# Binding along an exposed strand of PqqD

An arginine stands at the centre of the binding site on coenzyme PQQ synthesis protein D (PqqD) from Actinomycetes. It projects from an exposed β-strand, and the 65-residue minibinder examined here meets both its side chain and its backbone. The structures and binding effects that follow are computed from modelled interfaces, not measured.

Target sequence: MRVQRVPADDLLVRDGETALLVDGMAVRLSELSAAIYDLTEEMVEVERLARELEAHFGAPEGSTSMDATGHAVTELLRHGVLRSDP

Starting binder: MSEREVDEIARIARRVLGDEVSYTPADPALPWDGGPGILAVPVAALRRLPAPVRRLFARLFRRRR

In silico complex, binder last:
Amino acid sequence: MRVQRVPADDLLVRDGETALLVDGMAVRLSELSAAIYDLTEEMVEVERLARELEAHFGAPEGSTSMDATGHAVTELLRHGVLRSDP
Amino acid sequence: MSEREVDEIARIARRVLGDEVSYTPADPALPWDGGPGILAVPVAALRRLPAPVRRLFARLFRRRR
């Protein structure tokens, strides 16, 4: 499975906060969601994204990096922040 | 801004806008600092929202200098 961020009409990253204007929505992202957005400028395999997130945040407690990444990707797809390849 | 403050703002926005708000709260039980939090509101609806919600987004977008 591969995912890519939906391009934003405007993006602000300031002091650990990320805000977007995308598809008529004003969007505030958490630190994890912002990291995923940053790492998905191009289409990327979810497995690679999991390795990059683990490198950035360390191993997740109580779960695998792949499971934690999969959950986060699912949420961001649901909100229209990411899109997937068919 | 803390995720608790975002959660409070999201509750206010949902009271006014219902399903027009997209919200996944940070959950302390999730790894990587509470997981994939997101709060999204329609830009066109911002003028209808109470001041705390408008201030969140105005603050985030005012710092273009």

That arginine is target R28. Binder E3 forms a salt bridge with it, and binder residues 38 to 42 run alongside its strand. To one side, binder W32 lies among target L32, L53, F57 and P60. To the other, the binder's last helix covers target A19, L21 and A26. Each step edits the parent sequence, the best design so far, and is compared with it.

## The target's last helix and the paired strand

The first step, T24A, edits a binder loop threonine that hydrogen-bonds to target E75, R78 and H79. Introduced into this binder, it is predicted to be a neutral change, and it is not kept. Alanine rests against H79 without those bonds, which suggests that they contribute little net strength here.

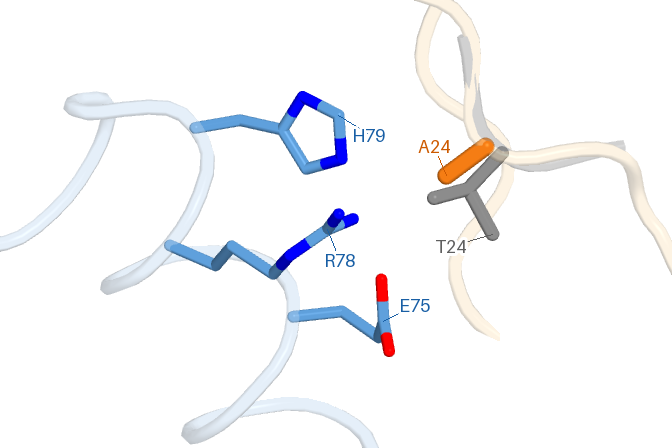
T24A is shown with target E75, R78 and H79, the old side chain in gray, the new one in orange and the target's residues in blue. Only one of the repeated predictions is pictured each time, with dashes for its possible hydrogen bonds; a bond that most other predictions lack is treated as absent in the text.

I38T edits a strand residue that nestles against target V27, L29 and H79. Bearing this substitution, the binder is predicted to bind far less strongly. Threonine keeps L29 and hydrogen-bonds to the backbone of target S30, but loses V27 and H79, while binder E3 and V6 let go of R28. A smaller, polar side chain probably fills this largely nonpolar recess poorly.

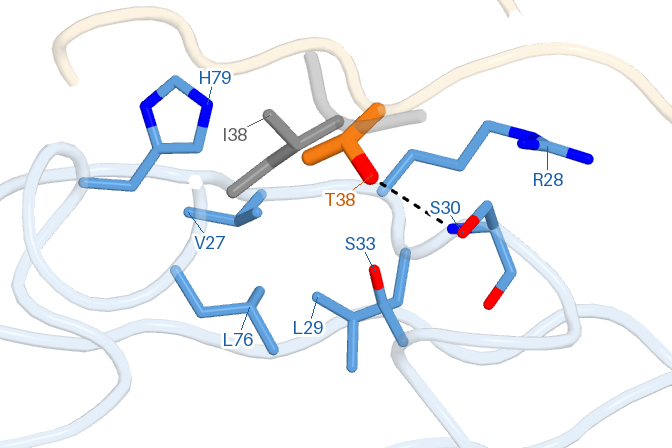
I38T is shown with target residues including V27, L29, S30 and H79.

V43A falls in the binder's second helix, where valine touches target G24, M25 and A26 and shares a backbone hydrogen bond with G24. Following this edit, the binder is predicted to bind more strongly, and the variant becomes the parent sequence. Alanine keeps only the backbone bond, and binder L56 gains contact with target R28 as binder L60 loses it. Removing a branched side chain may let the helix settle more comfortably.

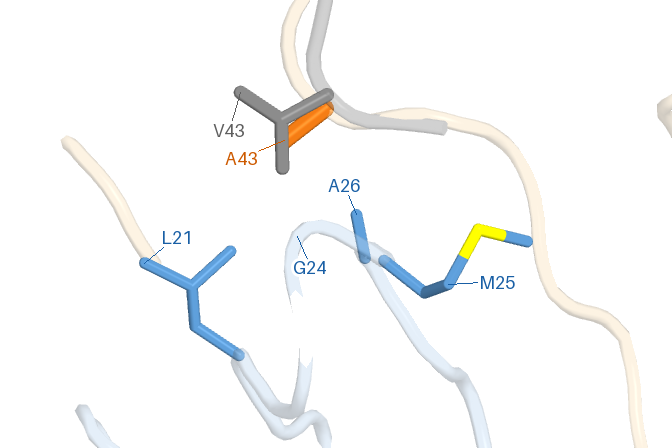
V43A is shown with target L21, G24, M25 and A26.

P42K replaces the proline that ends the binder's strand and leans on target M25. Should the binder carry it, its affinity is expected to fall. Lysine still touches M25, but binder I38 moves from target V27 toward E75 and L76, and binder L56 leaves R28. Proline's rigidity may help to set the junction between strand and helix.

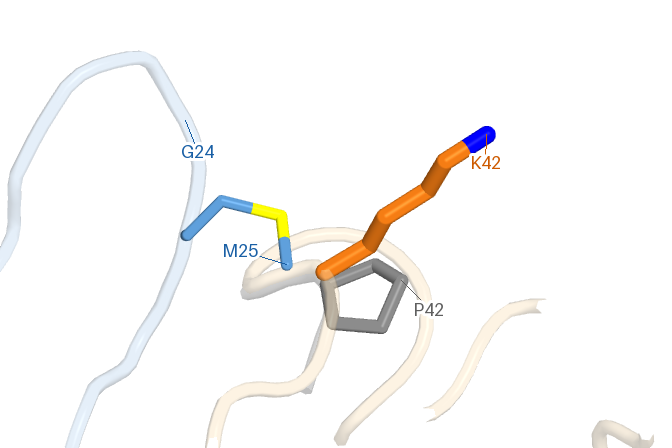
P42K is shown with target G24 and M25.

G37V edits the loop glycine just before the strand, whose backbone hydrogen-bonds to target S30 and S33. There is reason to expect that it makes binding far weaker. The binder shifts: valine lies against target V27 and H79, binder P36 takes over the bonds to S30, and the salt bridge from binder E3 to R28 breaks. The original arrangement appears to leave no room for a branched side chain here.

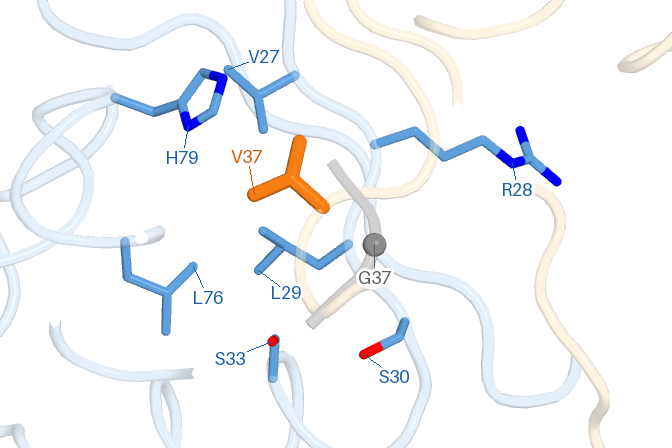
G37V is shown with target residues including V27, S30, S33 and H79.

A40L/V41P edits neighbours in the strand, an alanine touching target V27 and a valine whose backbone pairs with target A26. When these edits enter the parent sequence, predicted binding declines sharply. No reliable placement of the binder emerges. Proline lacks the amide hydrogen used in strand pairing, and leucine may crowd the interface, but their effects cannot be separated.

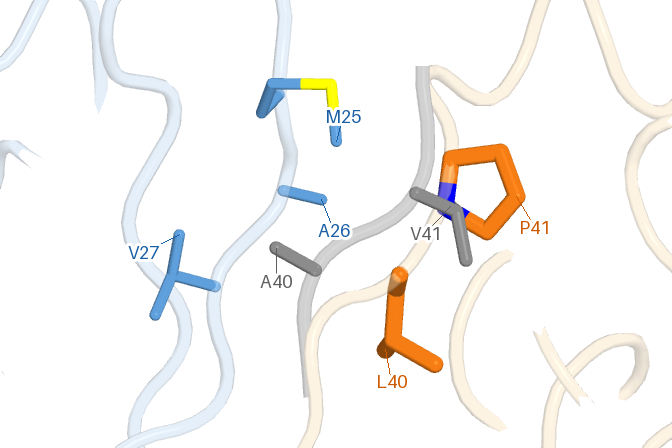
A40L/V41P is shown with target M25, A26 and V27.

A40S edits the same alanine beside target V27. Introduced into this binder, it is a predicted improvement, and it joins V43A in the parent sequence. Serine hydrogen-bonds to target H79, while binder I38 exchanges target V27 for E75 and L76. A hydroxyl probably suits this position because it reaches the histidine while adding little bulk.

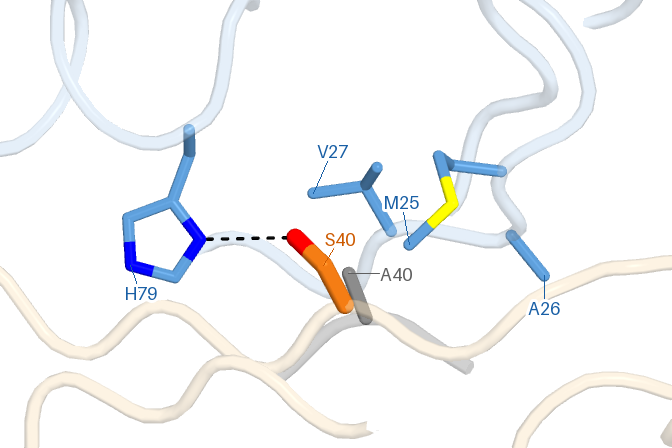
A40S is shown with target M25, A26, V27 and H79.

## The strand and its surrounding loops

L39V/R62F edits a strand leucine whose backbone pairs with target R28, and a tail arginine near the like charge of target R14. Bearing these substitutions, the binder is predicted to bind less strongly. Valine preserves the pairing, and phenylalanine finds no lasting partner. The contacts do not explain the loss, nor can it be assigned to either edit.

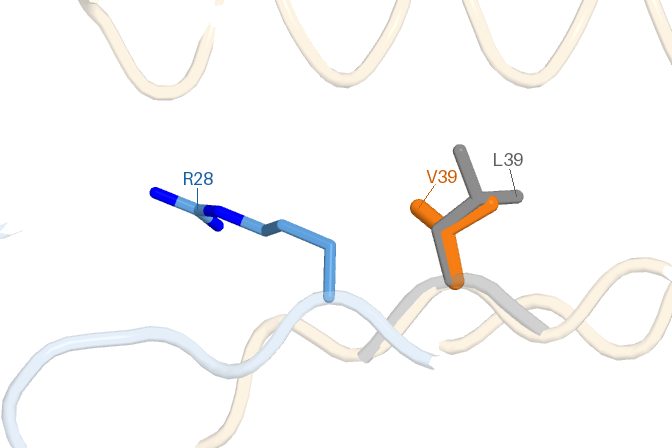
L39V is shown with target R28.

E20R/A58R edits a loop glutamate that only grazes target M25 and a helical alanine with no persistent target contact. Following these edits, the binder is expected to bind about as strongly as before, and neither is retained. Binder R20 still just brushes M25 and binder R58 engages nothing, so the added positive charge apparently has no partner.

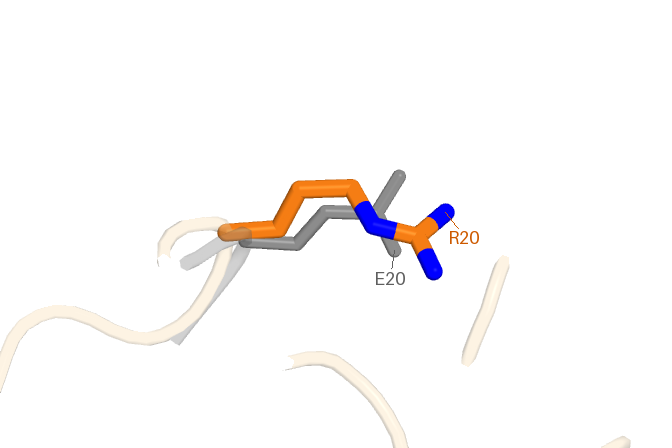
E20R is shown with no target residue close enough to be drawn.

P36T/F57N edits a loop proline resting on target H71, A72 and E75, and a phenylalanine in the binder's last helix that covers target A26, V27 and R28. Should the binder carry both, its affinity is predicted to fall steeply. Threonine retains A72 and makes a backbone hydrogen bond to target S30, while asparagine loses hold of the target. Both edits give up nonpolar contact, a likely cost, though the share of each is unknown.

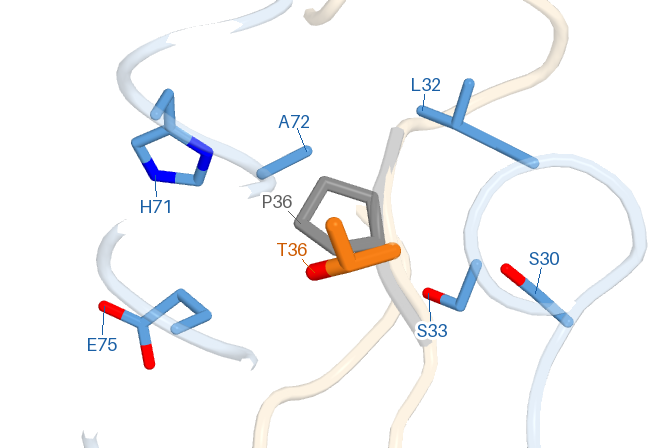
P36T is shown with target residues including S30, H71, A72 and E75.

## The binder's helices

A58R next appears alone, at a position in the last helix that stays clear of the target. There is reason to expect that it makes binding neither stronger nor weaker, and the parent sequence stands. Arginine makes no lasting contact either, consistent with a position outside the interface.

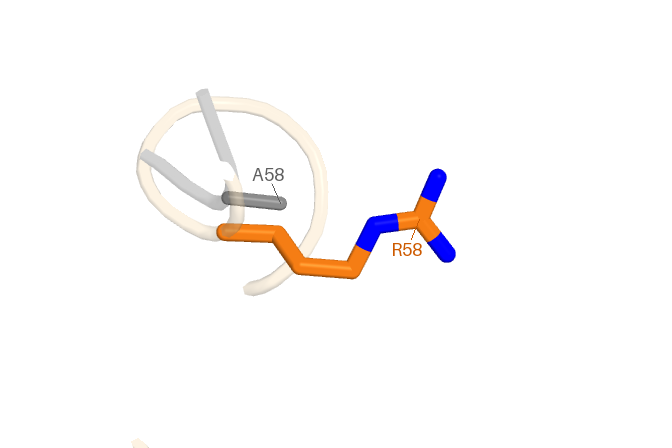
A58R is shown with no target residue near enough to appear.

V16E/A58R pairs that edit with one in the first helix, where valine likewise has no regular target contact. When they are introduced into the parent sequence, modelled binding holds steady, and neither is carried forward. Both new side chains stay off the target, which probably explains why their charges matter so little.

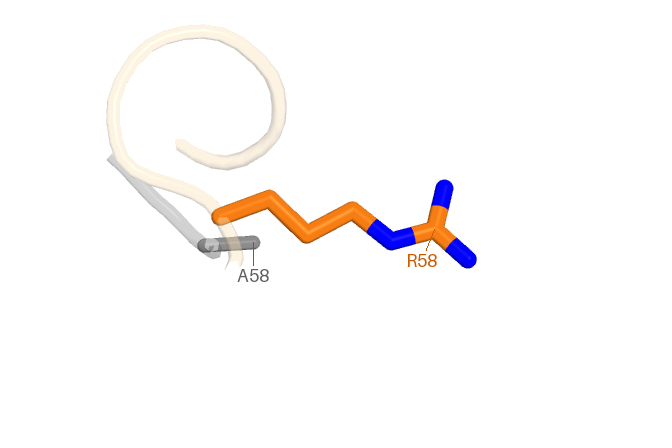
A58R is shown again, with no target residue within drawing range.

A44V/L60I edits an alanine that skims target G24 and a leucine lying against target L11, A19, L20 and L21. Introduced into this binder, the pair is predicted to be neutral and is left behind. Valine makes no consistent contact, while isoleucine touches target D10, A19 and L20. This patch seems to accept either shape of aliphatic side chain.

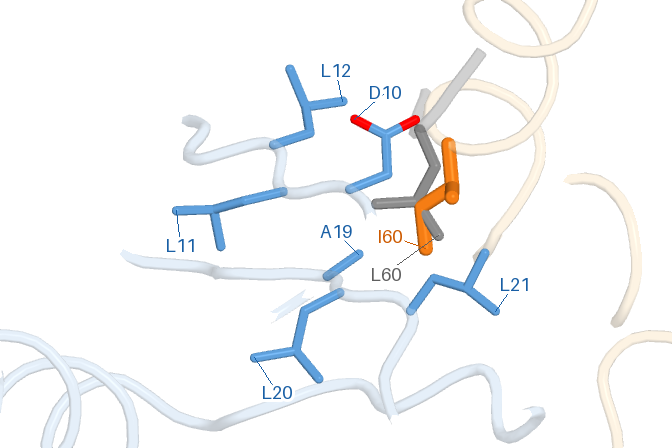
L60I is shown with target residues including D10, L11, A19, L20 and L21.

## Around target H79 and R28

T24Q returns to the threonine that hydrogen-bonds to target E75, R78 and H79. Bearing this substitution, the binder is predicted to bind less strongly. Glutamine touches E75 without those bonds, and binder S40 loses its own bond to H79. Since alanine is tolerated here in an earlier parent sequence, the likelier cause is a longer side chain disturbing its neighbours.

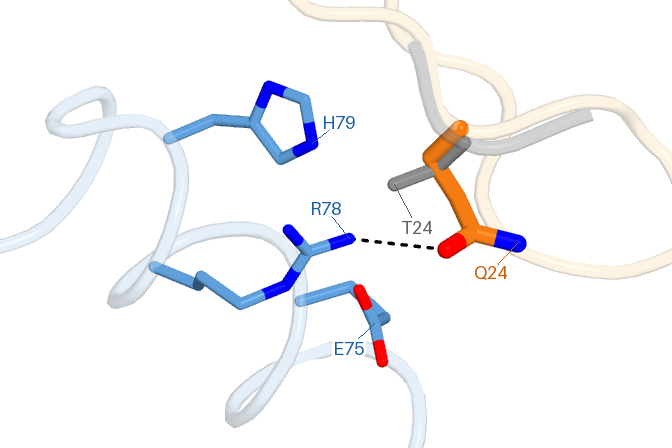
T24Q is shown with target E75, R78 and H79.

V41I edits the valine whose backbone pairs with target A26. Following this edit, the binder is expected to bind about as strongly as before, so valine stays. Isoleucine preserves the pairing, probably because it too is β-branched and suited to a strand.

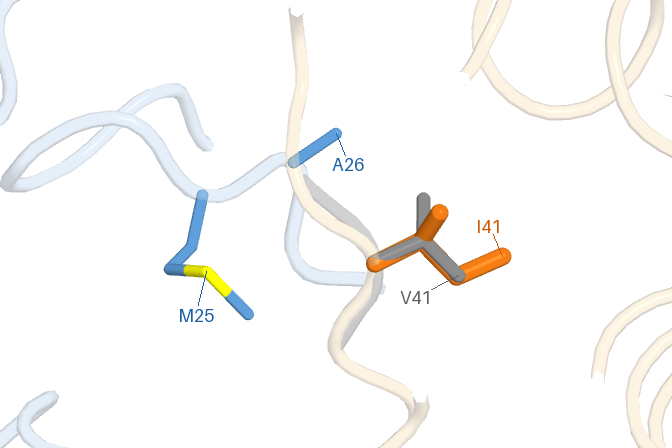
V41I is shown with target M25 and A26.

E20R/S22P edits the glutamate at the fringe of target M25 and a loop serine that hydrogen-bonds to target R78. Should the binder carry both, its affinity is predicted to rise, and both enter the parent sequence. Arginine remains marginal, while proline gives up the hydrogen bond and settles against target M25 and H79. Its ring may add nonpolar contact and stiffen the loop. The neutral E20R/A58R step points toward S22P as the cause, although S22P is never tested alone.

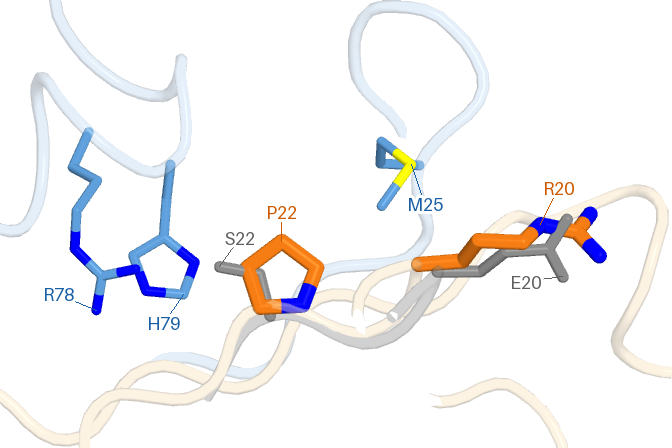
E20R/S22P is shown with target M25, R78 and H79.

L39Y edits the leucine whose backbone pairs with target R28. There is reason to expect that it makes binding far weaker. The binder no longer takes up a dependable position. Leucine's listed contact is through its backbone alone, so its side chain may serve to support the binder's fold, in a space that tyrosine fits poorly.

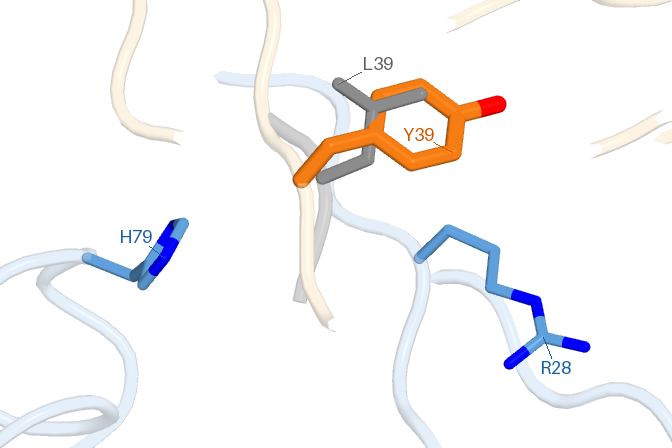
L39Y is shown with target R28 and H79.

L39K places lysine at the same position opposite target R28. When it is introduced into the parent sequence, predicted binding declines sharply. Again no trustworthy bound arrangement appears. Repulsion from R28 could contribute, but uncharged tyrosine fares similarly, so a need for leucine's shape and nonpolar character is the more economical inference.

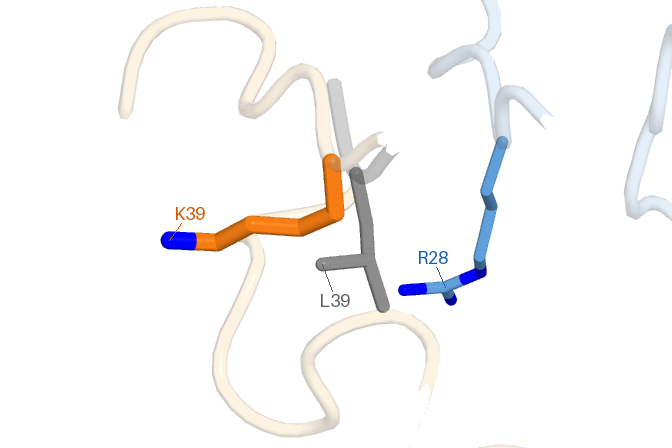
L39K is shown with target R28.

## The interface as a whole

The best design carries E20R/S22P/A40S/V43A. It is predicted to bind far better than the starting binder, with a confidently modelled interface.

Final binder: MSEREVDEIARIARRVLGDRVPYTPADPALPWDGGPGILSVPAAALRRLPAPVRRLFARLFRRRR

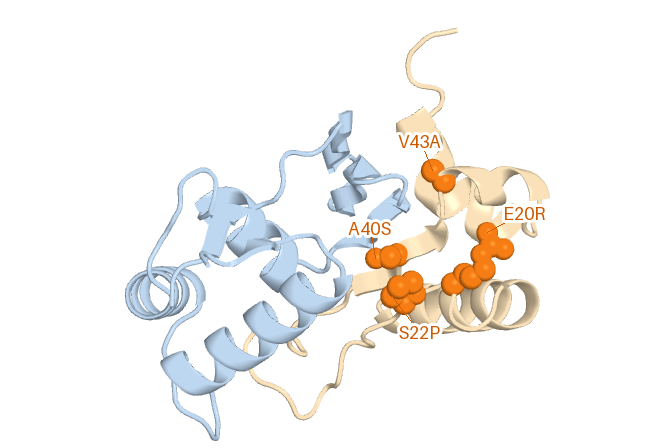
The whole final complex is shown with the target in pale blue, the binder in pale orange and the side chains that differ from the start as orange spheres.

The predictions favor a binder that follows the target's exposed strand, with backbone hydrogen bonds from binder G37, L39, V41 and A43 to target S30, R28, A26 and G24, respectively. Along this stretch they favor glycine at binder position 37, a large aliphatic residue at 38, leucine at 39, valine or isoleucine at 41, proline at 42 and alanine at 43. Around target H79, the preferred binder residues are serine at 40, a small side chain at 24 and probably proline at 22.

Binder W32, in its hydrophobic pocket, and binder E3, paired with target R28, are present in the final interface but are never edited. Binder P36 and F57 supply nonpolar contacts that seem worth keeping, though they are tested only together. The predictions weigh against a branched side chain at 37, a small polar one at 38, tyrosine or lysine at 39, a long one at 24, and leucine at 40 combined with proline at 41. Charges added away from the interface bring no predicted gain.